# Editing a nanobody against UPF0102 protein BSZ40_04385

Target, UPF0102 protein BSZ40_04385 from Actinomycetes: MDTPAERGRRGEDIAVQMLTDRGLHVLARNWRAGRRGELDIVAHDPAARALVFVEVKTRTSDAYGSPASAVTPPKYRRLRQLAAAWLECHPQQAPHVRIDVVEVRLRAGNVPLVTHLQGV

Starting nanobody, numbered sequentially along the chain: QLQLVESGGGLVQAGGSLRLSCTASGRTSVMGWFRQGPGKEREFVALILVVTDSTYYADSVKGRFTISRDNAKNTLYLQMNSLKSEDTAVYYCAASTYLRVDEFNFGYWGKGTRVTVSS

In silico complex, binder last:
């Protein structure tokens, strides 16, 4: 039985594989902005000329969930603050900035399900 | 066209071990093993993500089977230990060249290799 931390790592690994398959280049994982928080994945999308901040949501749902891909306004503001913190340290990476969500559903006894929402 | 060729199947005593191999002819994103026992539907066994080497197992084989890859040989392995009669099946290598939205969709399949576990 996986712990919450183990499930989170598995979900992030799936997100990395999916983003890489889509041509993105992962720049950082679990990047900490001091006490302000942590960015799950920072990536470059060369086709979109964008720096992409990716939030990974991992769940083990057998029940119906809301569209868990939606990011609440407080969470969105938080991600924007962390993105700005990244840019203070790395100011010359791409002309555009985007926030994405990857939702991973881990299923016992079956392959995972994965959803990618670009530009939330 | 990606081709997958399995090998290593055979007859083995309960409690024994067997290693399956699958050689891929081209680049892959996700590789895995599925199996189909007599009178049963095909079921998931294990998968590995190529970029991270992260692995996932069906509950029925967890702790007994180990999936791995040799990147230089473009070869997928399944080490099967502590074999039981319910592991008797045709084992199929499967691959995807990319992860699709909403599900892992394995578009490429080998012909299968038979594993028989006797009492």
């Amino acid at each position: 039985m996986d712990t919450p931390a183990e499930r989170g790592r598995r979900g992030e690994d799936i997100a990395v594989q999916m983003l890489t398959d889509r041509g993105l280049h992962v720049l950082a994982r679990n990047w900490r902005a001091g006490r302000r928080g942590e960015l799950d994945i920072v990536a470059h999308d060369p086709a979109a000329r964008a720096l992409v901040f990716v939030e990974v949501k991992t769940r083990t749902s057998d029940a119906y969930g809301s569209p868990a891909s939606a990011v609440t306004p407080p969470k969105y503001r938080r991600l924007r603050q962390l993105a700005a913190a990244w840019l203070e340290c790395h100011p010359q990476q791409a002309p555009h900035v985007r926030i994405d969500v990857v939702e991973v559903r881990l299923r016992a006894g079956n392959v995972p399900l994965v959803t990618h929402l670009q530009g939330v | 066209q990606l081709q997958l060729v399995e090998s290593g199947g055979g007859l083995v005593q309960a409690g024994g071990s067997l290693r399956l191999s699958c050689t891929a002819s081209g680049r892959t994103s996700v590789m895995g093993w599925f199996r189909q026992g007599p009178g049963k539907e095909r079921e998931f066994v294990a998968l590995i993500l190529v970029v991270t080497d992260s692995t996932y197992y069906a509950d029925s084989v967890k702790g007994r089977f180990t999936i791995s890859r040799d990147n230089a040989k473009n070869t997928l392995y399944l080490q099967m230990n502590s074999l039981k009669s319910e592991d008797t099946a045709v084992y199929y290598c499967a691959a995807s060249t990319y992860l699709r939205v909403d599900e892992f969709n394995f578009g490429y399949w080998g012909k299968g290799t038979r594993v028989t576990v006797s009492s």

All structures and outcomes here were computed, and none was confirmed by experiment.

## p.Thr52His and p.Ser54Arg

Combining p.Thr52His with p.Ser54Arg greatly reduced predicted binding against the reference, at this point the starting nanobody. Binder Thr52 had rested against target Asp13 and Val16, while binder Ser54 had hydrogen-bonded to Asp13. Arginine beside an aspartate might promise a salt bridge, but the variant could not be placed reliably. Crowding against the target helix is one possible cause.

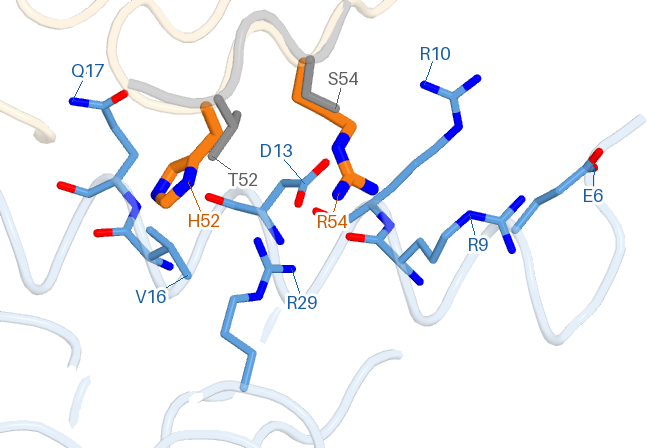
The p.Thr52His and p.Ser54Arg variant laid onto the reference pose, with old side chains gray, new ones orange and target residues, including Arg10, Asp13 and Val16, blue. The close-ups each come from a single predicted structure, whose polar contacts are dashed; the discussion ignores those that don't recur across predictions.

## p.Thr52Gln and p.Asp102Tyr

The variant carrying p.Thr52Gln and p.Asp102Tyr ranked far lower. In the reference, binder Thr52 met the helix at target Asp13 and Val16, and binder Asp102 paired backbone to backbone with target Val114. No dependable binding mode emerged, so the loss could have come from either enlarged side chain.

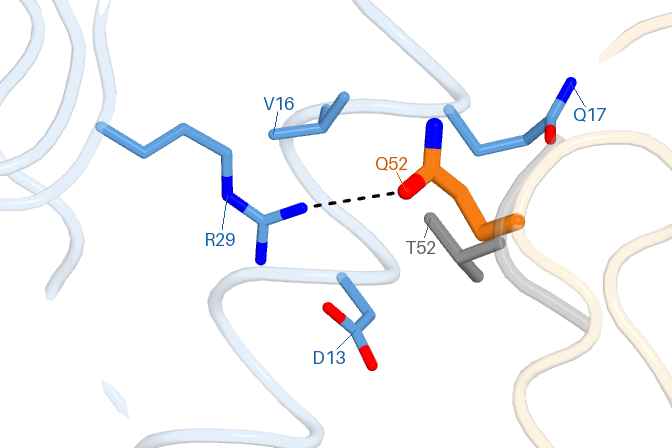
The p.Thr52Gln edit beside target Asp13, Val16, Gln17 and Arg29.

## p.Ser29Arg

On its own, p.Ser29Arg caused a large predicted loss. Binder Ser29 had hydrogen-bonded to target Gln17 and Asp21, whereas the arginine variant had no trustworthy placement. Although its charge complements aspartate, arginine was probably too long to reproduce the short-range bonds of a serine.

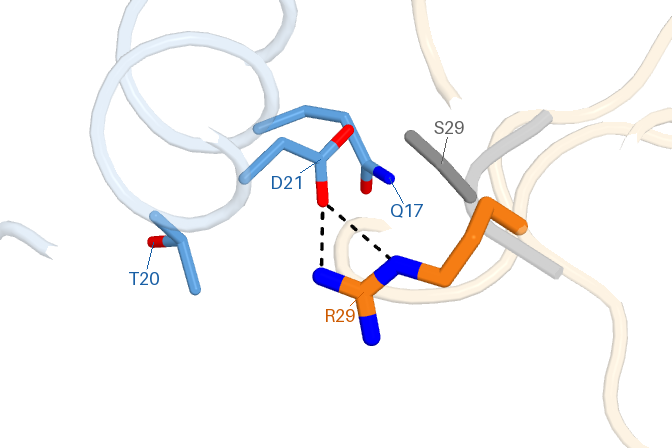
The p.Ser29Arg edit with target Gln17, Thr20 and Asp21.

## p.Ser29Lys and p.Thr52Val

Together, p.Ser29Lys and p.Thr52Val were expected to hurt binding badly. Valine kept roughly the shape of the threonine beside target Asp13 and Val16, minus its hydroxyl, while lysine replaced the serine bonded to target Gln17 and Asp21. The modelled complex was too uncertain to read. The preceding variant made binder position 29 a suspect, without clearing the valine.

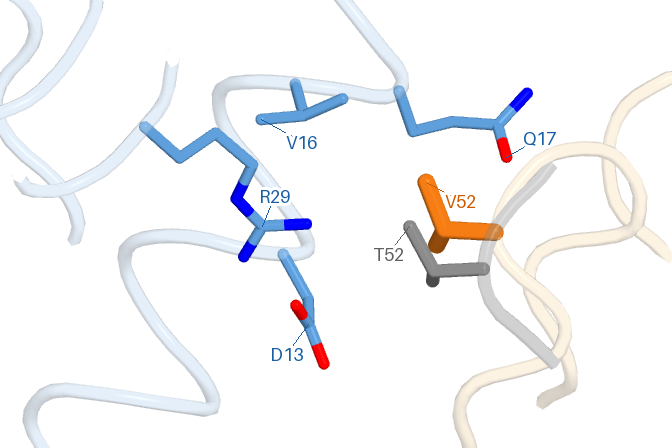
The p.Thr52Val edit near target Asp13, Val16 and Gln17.

## p.Tyr98Lys

With p.Tyr98Lys, predicted binding improved, and this variant became the reference. Both the old tyrosine and the new lysine lay against target Asp21, so the contacts alone did not explain the gain. A positive side chain may have suited that acidic neighbor better, although no salt bridge was modelled.

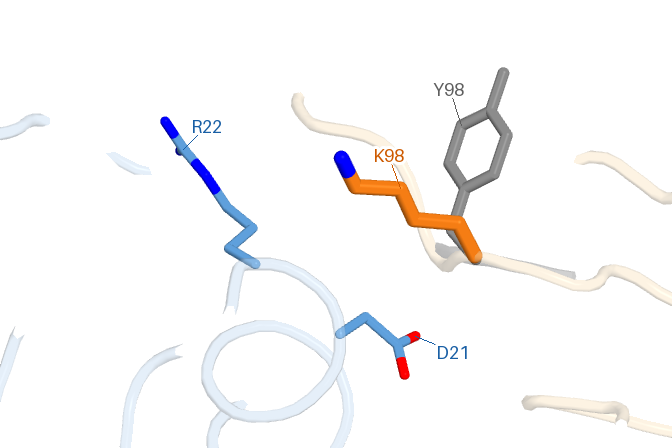
The p.Tyr98Lys edit next to target Asp21 and Arg22.

## p.Leu99Gly and p.Phe104Trp

Pairing p.Leu99Gly with p.Phe104Trp gave a variant that ranked lower than the new reference. Binder Leu99 had covered target Gln17 and Met18 and made a backbone hydrogen bond to Asp21; glycine only grazed Asp21 and Arg22. Tryptophan kept the phenylalanine's contacts with target Ile14, Val111 and Pro112 and added Gln17 and Val114.

Elsewhere, binder Ser29 gained a backbone hydrogen bond to target Gln17, and binder Phe34 reached target Val111. Losing the leucine may have outweighed these additions, but neither edit was tested alone.

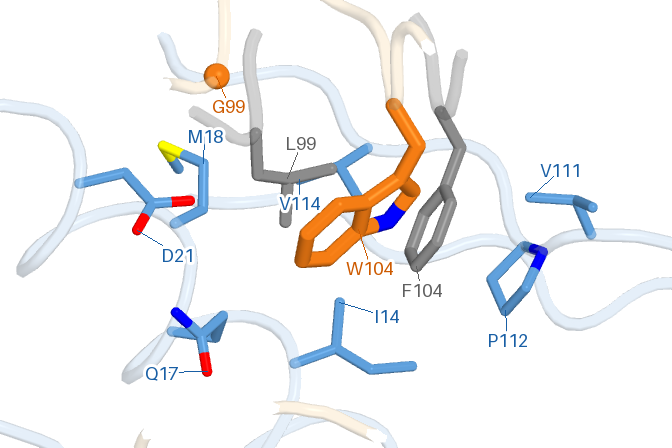
The p.Leu99Gly and p.Phe104Trp edits among target Ile14, Gln17, Met18, Asp21, Val111 and Pro112.

## p.Tyr56Phe

The edit p.Tyr56Phe brought a predicted gain and was carried forward alongside Lys98. In the reference, binder Tyr56 hydrogen-bonded to the backbone of target Arg107 and touched Pro112. Phenylalanine gave up that bond and nestled among target Arg10, Ile14, Leu106 and Pro112. With no hydroxyl to satisfy, the ring was presumably freer to settle into this largely nonpolar patch.

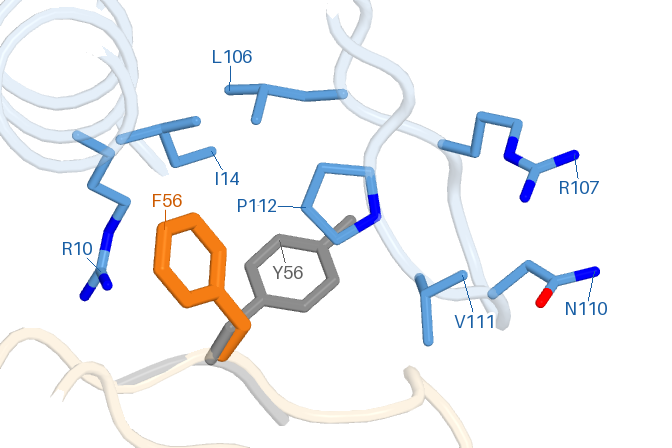
The p.Tyr56Phe edit with target Arg10, Ile14, Leu106, Arg107 and Pro112.

## p.Thr55Tyr

Predicted binding fell sharply with p.Thr55Tyr. Binder residue 55 made a backbone hydrogen bond to target Arg10 both before and after, leaving the drop unexplained by its contacts. Threonine may have helped shape the binder loop, though that is conjecture.

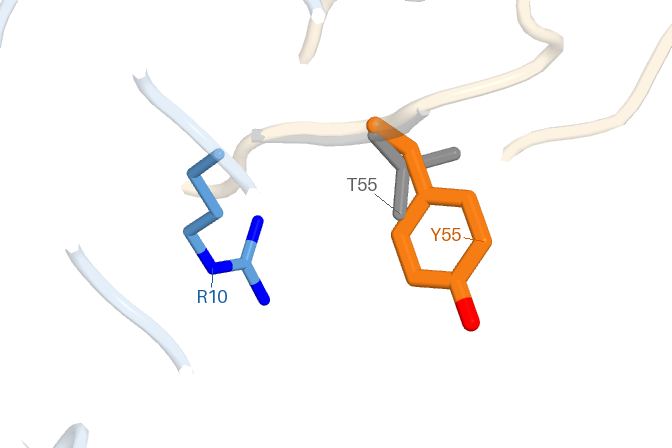
The p.Thr55Tyr edit beside target Arg10.

## p.Phe56Pro

The p.Phe56Pro variant ranked far below the reference. It lacked the ring that had spanned target Arg10, Ile14, Leu106 and Pro112, and its position on the target was uncertain. Proline has little reach and also restricts the backbone, and either property could have unsettled this region.

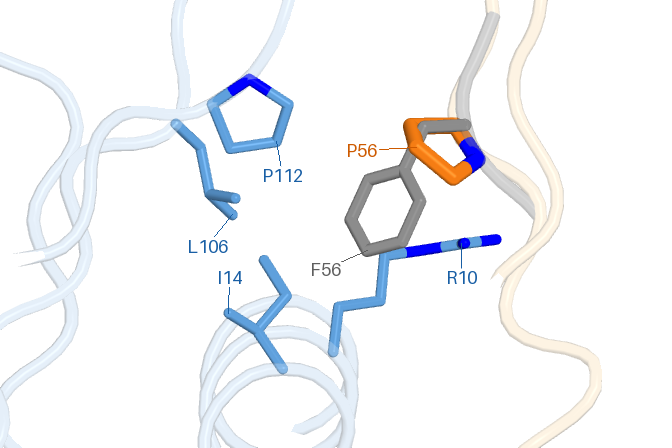
The p.Phe56Pro variant laid onto the reference pose, near target Arg10, Ile14, Leu106 and Pro112.

## p.Leu47Val

A large predicted loss followed p.Leu47Val. Binder Leu47 had pressed against Val111 in a target loop, and the shorter valine scarcely reached it. A new contact between binder Phe44 and target Gly109 did not compensate. Since both side chains are hydrophobic, length or branching probably made the difference.

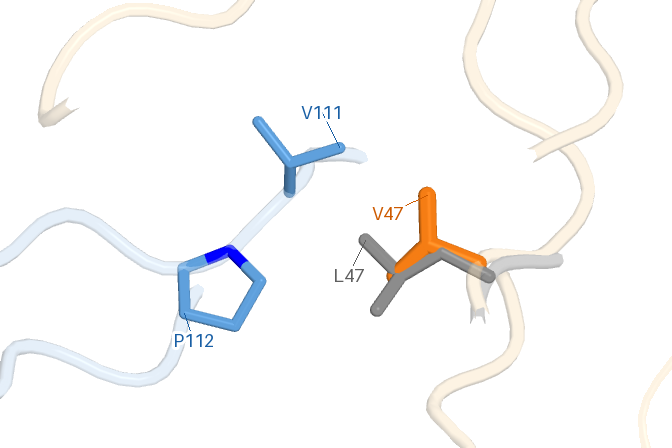
The p.Leu47Val edit facing target Val111 and Pro112.

## p.Val51Ala

Introducing p.Val51Ala reduced predicted binding. Alanine preserved the backbone hydrogen bond to target Gln17 and still leaned on that residue, but it lost valine's contact with target Thr20. This suggested that the side chain contributed by covering the helix surface, beyond what the backbone supplied.

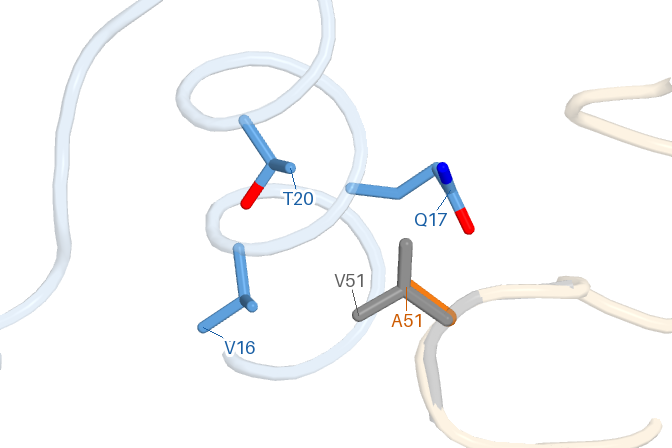
The p.Val51Ala edit with target Val16, Gln17 and Thr20.

## p.Val51Leu and p.Val101Ser

The combination of p.Val51Leu and p.Val101Ser ranked higher, and both edits entered the reference. Leucine retained the backbone bond to target Gln17 and the contacts with Gln17 and Thr20, while extending to Val16. At binder position 101, valine's contact with target His116 gave way to a hydrogen bond from serine to that residue's backbone.

Meanwhile, binder Leu49 lost touch with target Gln17, as did binder Thr52 with target Val16. Leucine's reach, the new hydrogen bond or both could account for the gain.

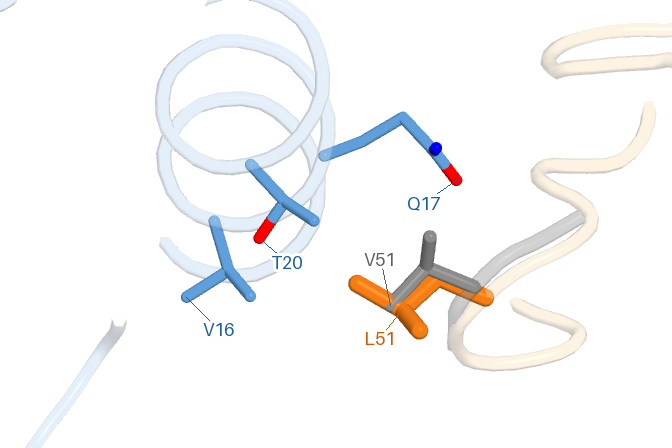
The p.Val51Leu edit alongside target Val16, Gln17 and Thr20.

## p.Ser29His and p.Thr52His

With p.Ser29His and p.Thr52His, predicted binding was greatly reduced. Binder Ser29 had been bonded to target Gln17 and Asp21, and binder Thr52 had sat against target Asp13. The histidine variant yielded no reliable arrangement. The result fitted a preference for small residues along this helix, without showing which ring was responsible.

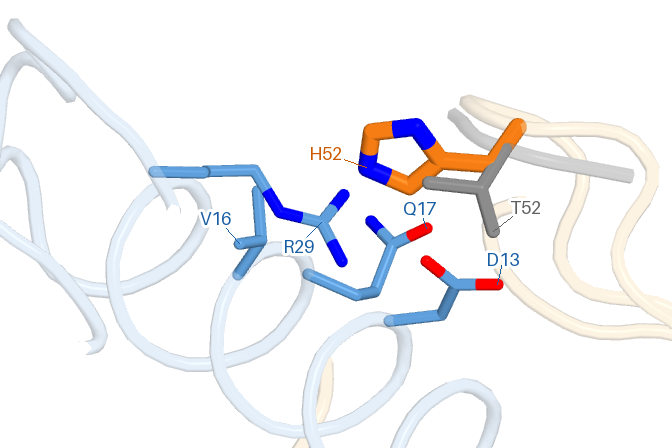
The p.Thr52His edit near target Asp13, Val16, Gln17 and Arg29.

## p.Thr55Phe and p.Phe104Thr

Making p.Thr55Phe together with p.Phe104Thr was expected to hurt binding. Binder position 55 again kept its backbone bond to target Arg10. Binder Phe104 had lain across target Ile14, Val111 and Pro112, whereas threonine merely brushed Val111 and Leu113. Binder Asp59 also lost its contact with target Ala108. Reduced hydrophobic burial is a plausible cause, but an aromatic residue at 55 had already fared poorly alone.

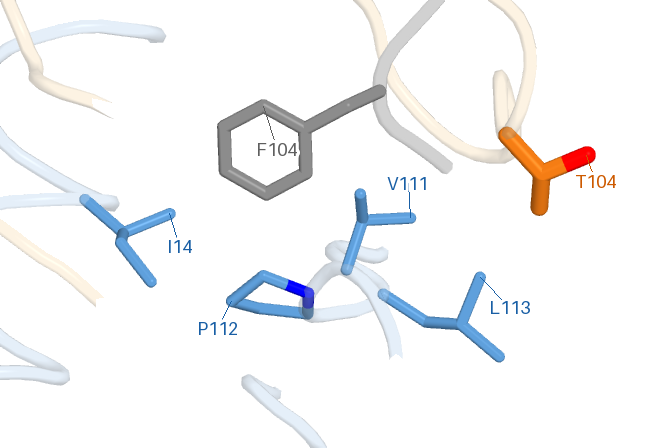
The p.Phe104Thr edit with target Ile14, Val111, Pro112 and Leu113.

## p.Glu103Ala

After p.Glu103Ala, predicted binding was essentially unchanged, and the reference was kept. Glutamate had rested on target Leu113, while alanine made only glancing contact with target Pro112, Leu113 and Val114. Binder Asp59 gained a backbone-to-backbone hydrogen bond with target Ala108. Either the glutamate contributed little or that bond offset its removal.

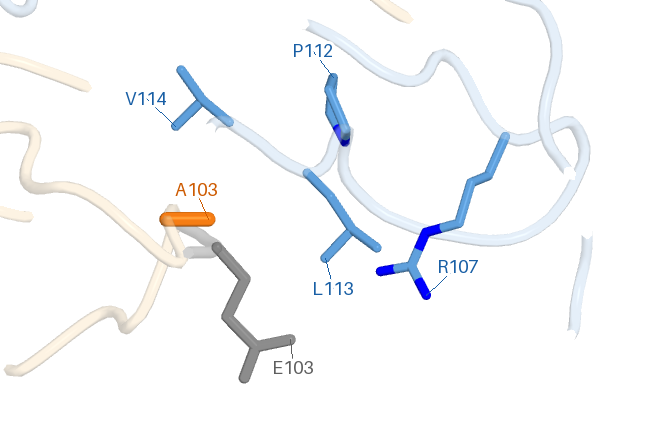
The p.Glu103Ala edit beside target Arg107, Pro112, Leu113 and Val114.

## p.Leu51Lys and p.Ser54Glu

The edits p.Leu51Lys and p.Ser54Glu produced a large predicted loss. Binder Leu51 had covered target Val16, Gln17 and Thr20, and binder Ser54 had hydrogen-bonded to target Asp13. No convincing complex was obtained. Glutamate could have been repelled by Asp13, and lysine would have brought charge to a partly nonpolar contact, but these effects were not separated.

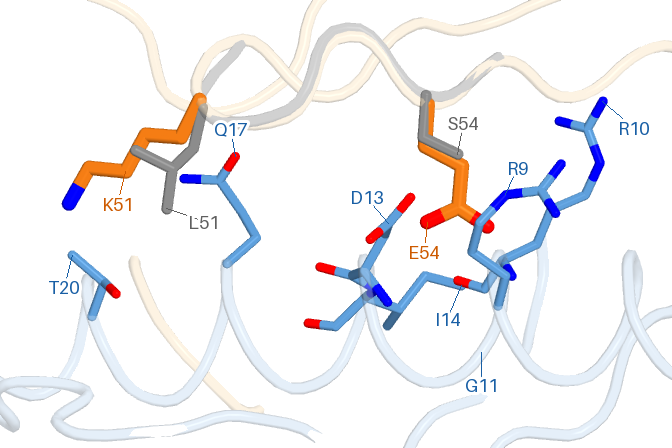
The p.Leu51Lys and p.Ser54Glu variant laid onto the reference pose, with target Arg10, Asp13, Gln17 and Thr20.

## p.Ser29Tyr

The variant with p.Ser29Tyr ranked much lower. Tyrosine lay against target Asp21 but lacked serine's hydrogen bonds to Gln17 and Asp21. Binder Leu99 also lost its backbone bond to Asp21, and binder Phe104 came away from target Ile14. Binder Ser101 traded its bond to target His116 for a backbone pairing with Thr115. The bulky ring appeared to have shifted the neighboring binder loop.

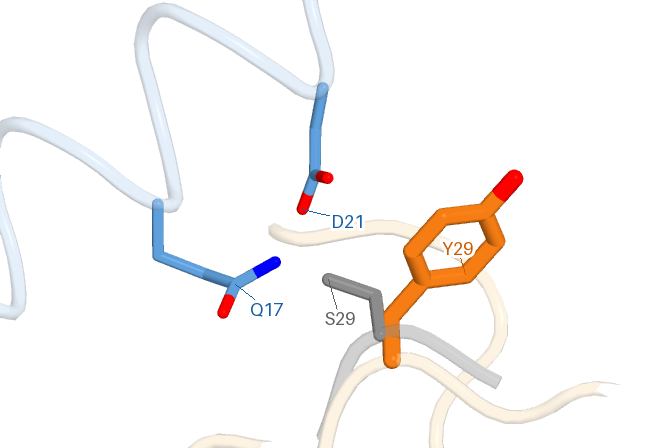
The p.Ser29Tyr edit next to target Gln17 and Asp21.

## The design with p.Val51Leu, p.Tyr56Phe, p.Tyr98Lys and p.Val101Ser

The best design overall carried these four edits. It ranked far higher than the starting nanobody, and its interface was predicted with confidence.

Final sequence: QLQLVESGGGLVQAGGSLRLSCTASGRTSVMGWFRQGPGKEREFVALILVLTDSTFYADSVKGRFTISRDNAKNTLYLQMNSLKSEDTAVYYCAASTKLRSDEFNFGYWGKGTRVTVSS

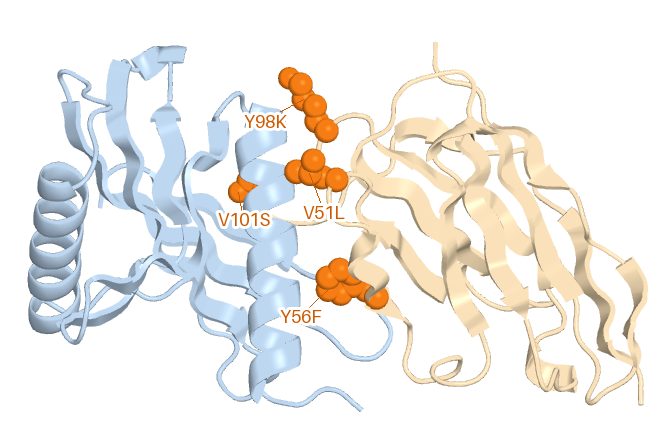
The whole final complex, with the target pale blue, the binder pale orange and the side chains that differ from the start as orange spheres.

## What this target wants from a binder

The predictions favored hydrophobic side chains long enough to cover the target's helix and its loop around Val111 and Pro112. On the binder, that meant phenylalanine at 56 and leucine at 47, with Leu51, Leu99 and Phe104 supported less directly through paired edits. Lysine was preferred to tyrosine at 98, beside target Asp21.

Among polar contacts, the predictions favored small residues against the helix: most clearly binder Ser29 at target Gln17 and Asp21, and probably binder Thr52 and Ser54 at target Asp13. Binder Ser101 and Asp102 hydrogen-bonded to the backbone of the target strand, while position 103 tolerated alanine.

The edits to avoid, by these predictions, were long or bulky residues at binder position 29, aromatics at 55, proline at 56, and shorter side chains at 47 or 51. Every variant that enlarged 52 or 54 also ranked far lower, though always with a second edit present.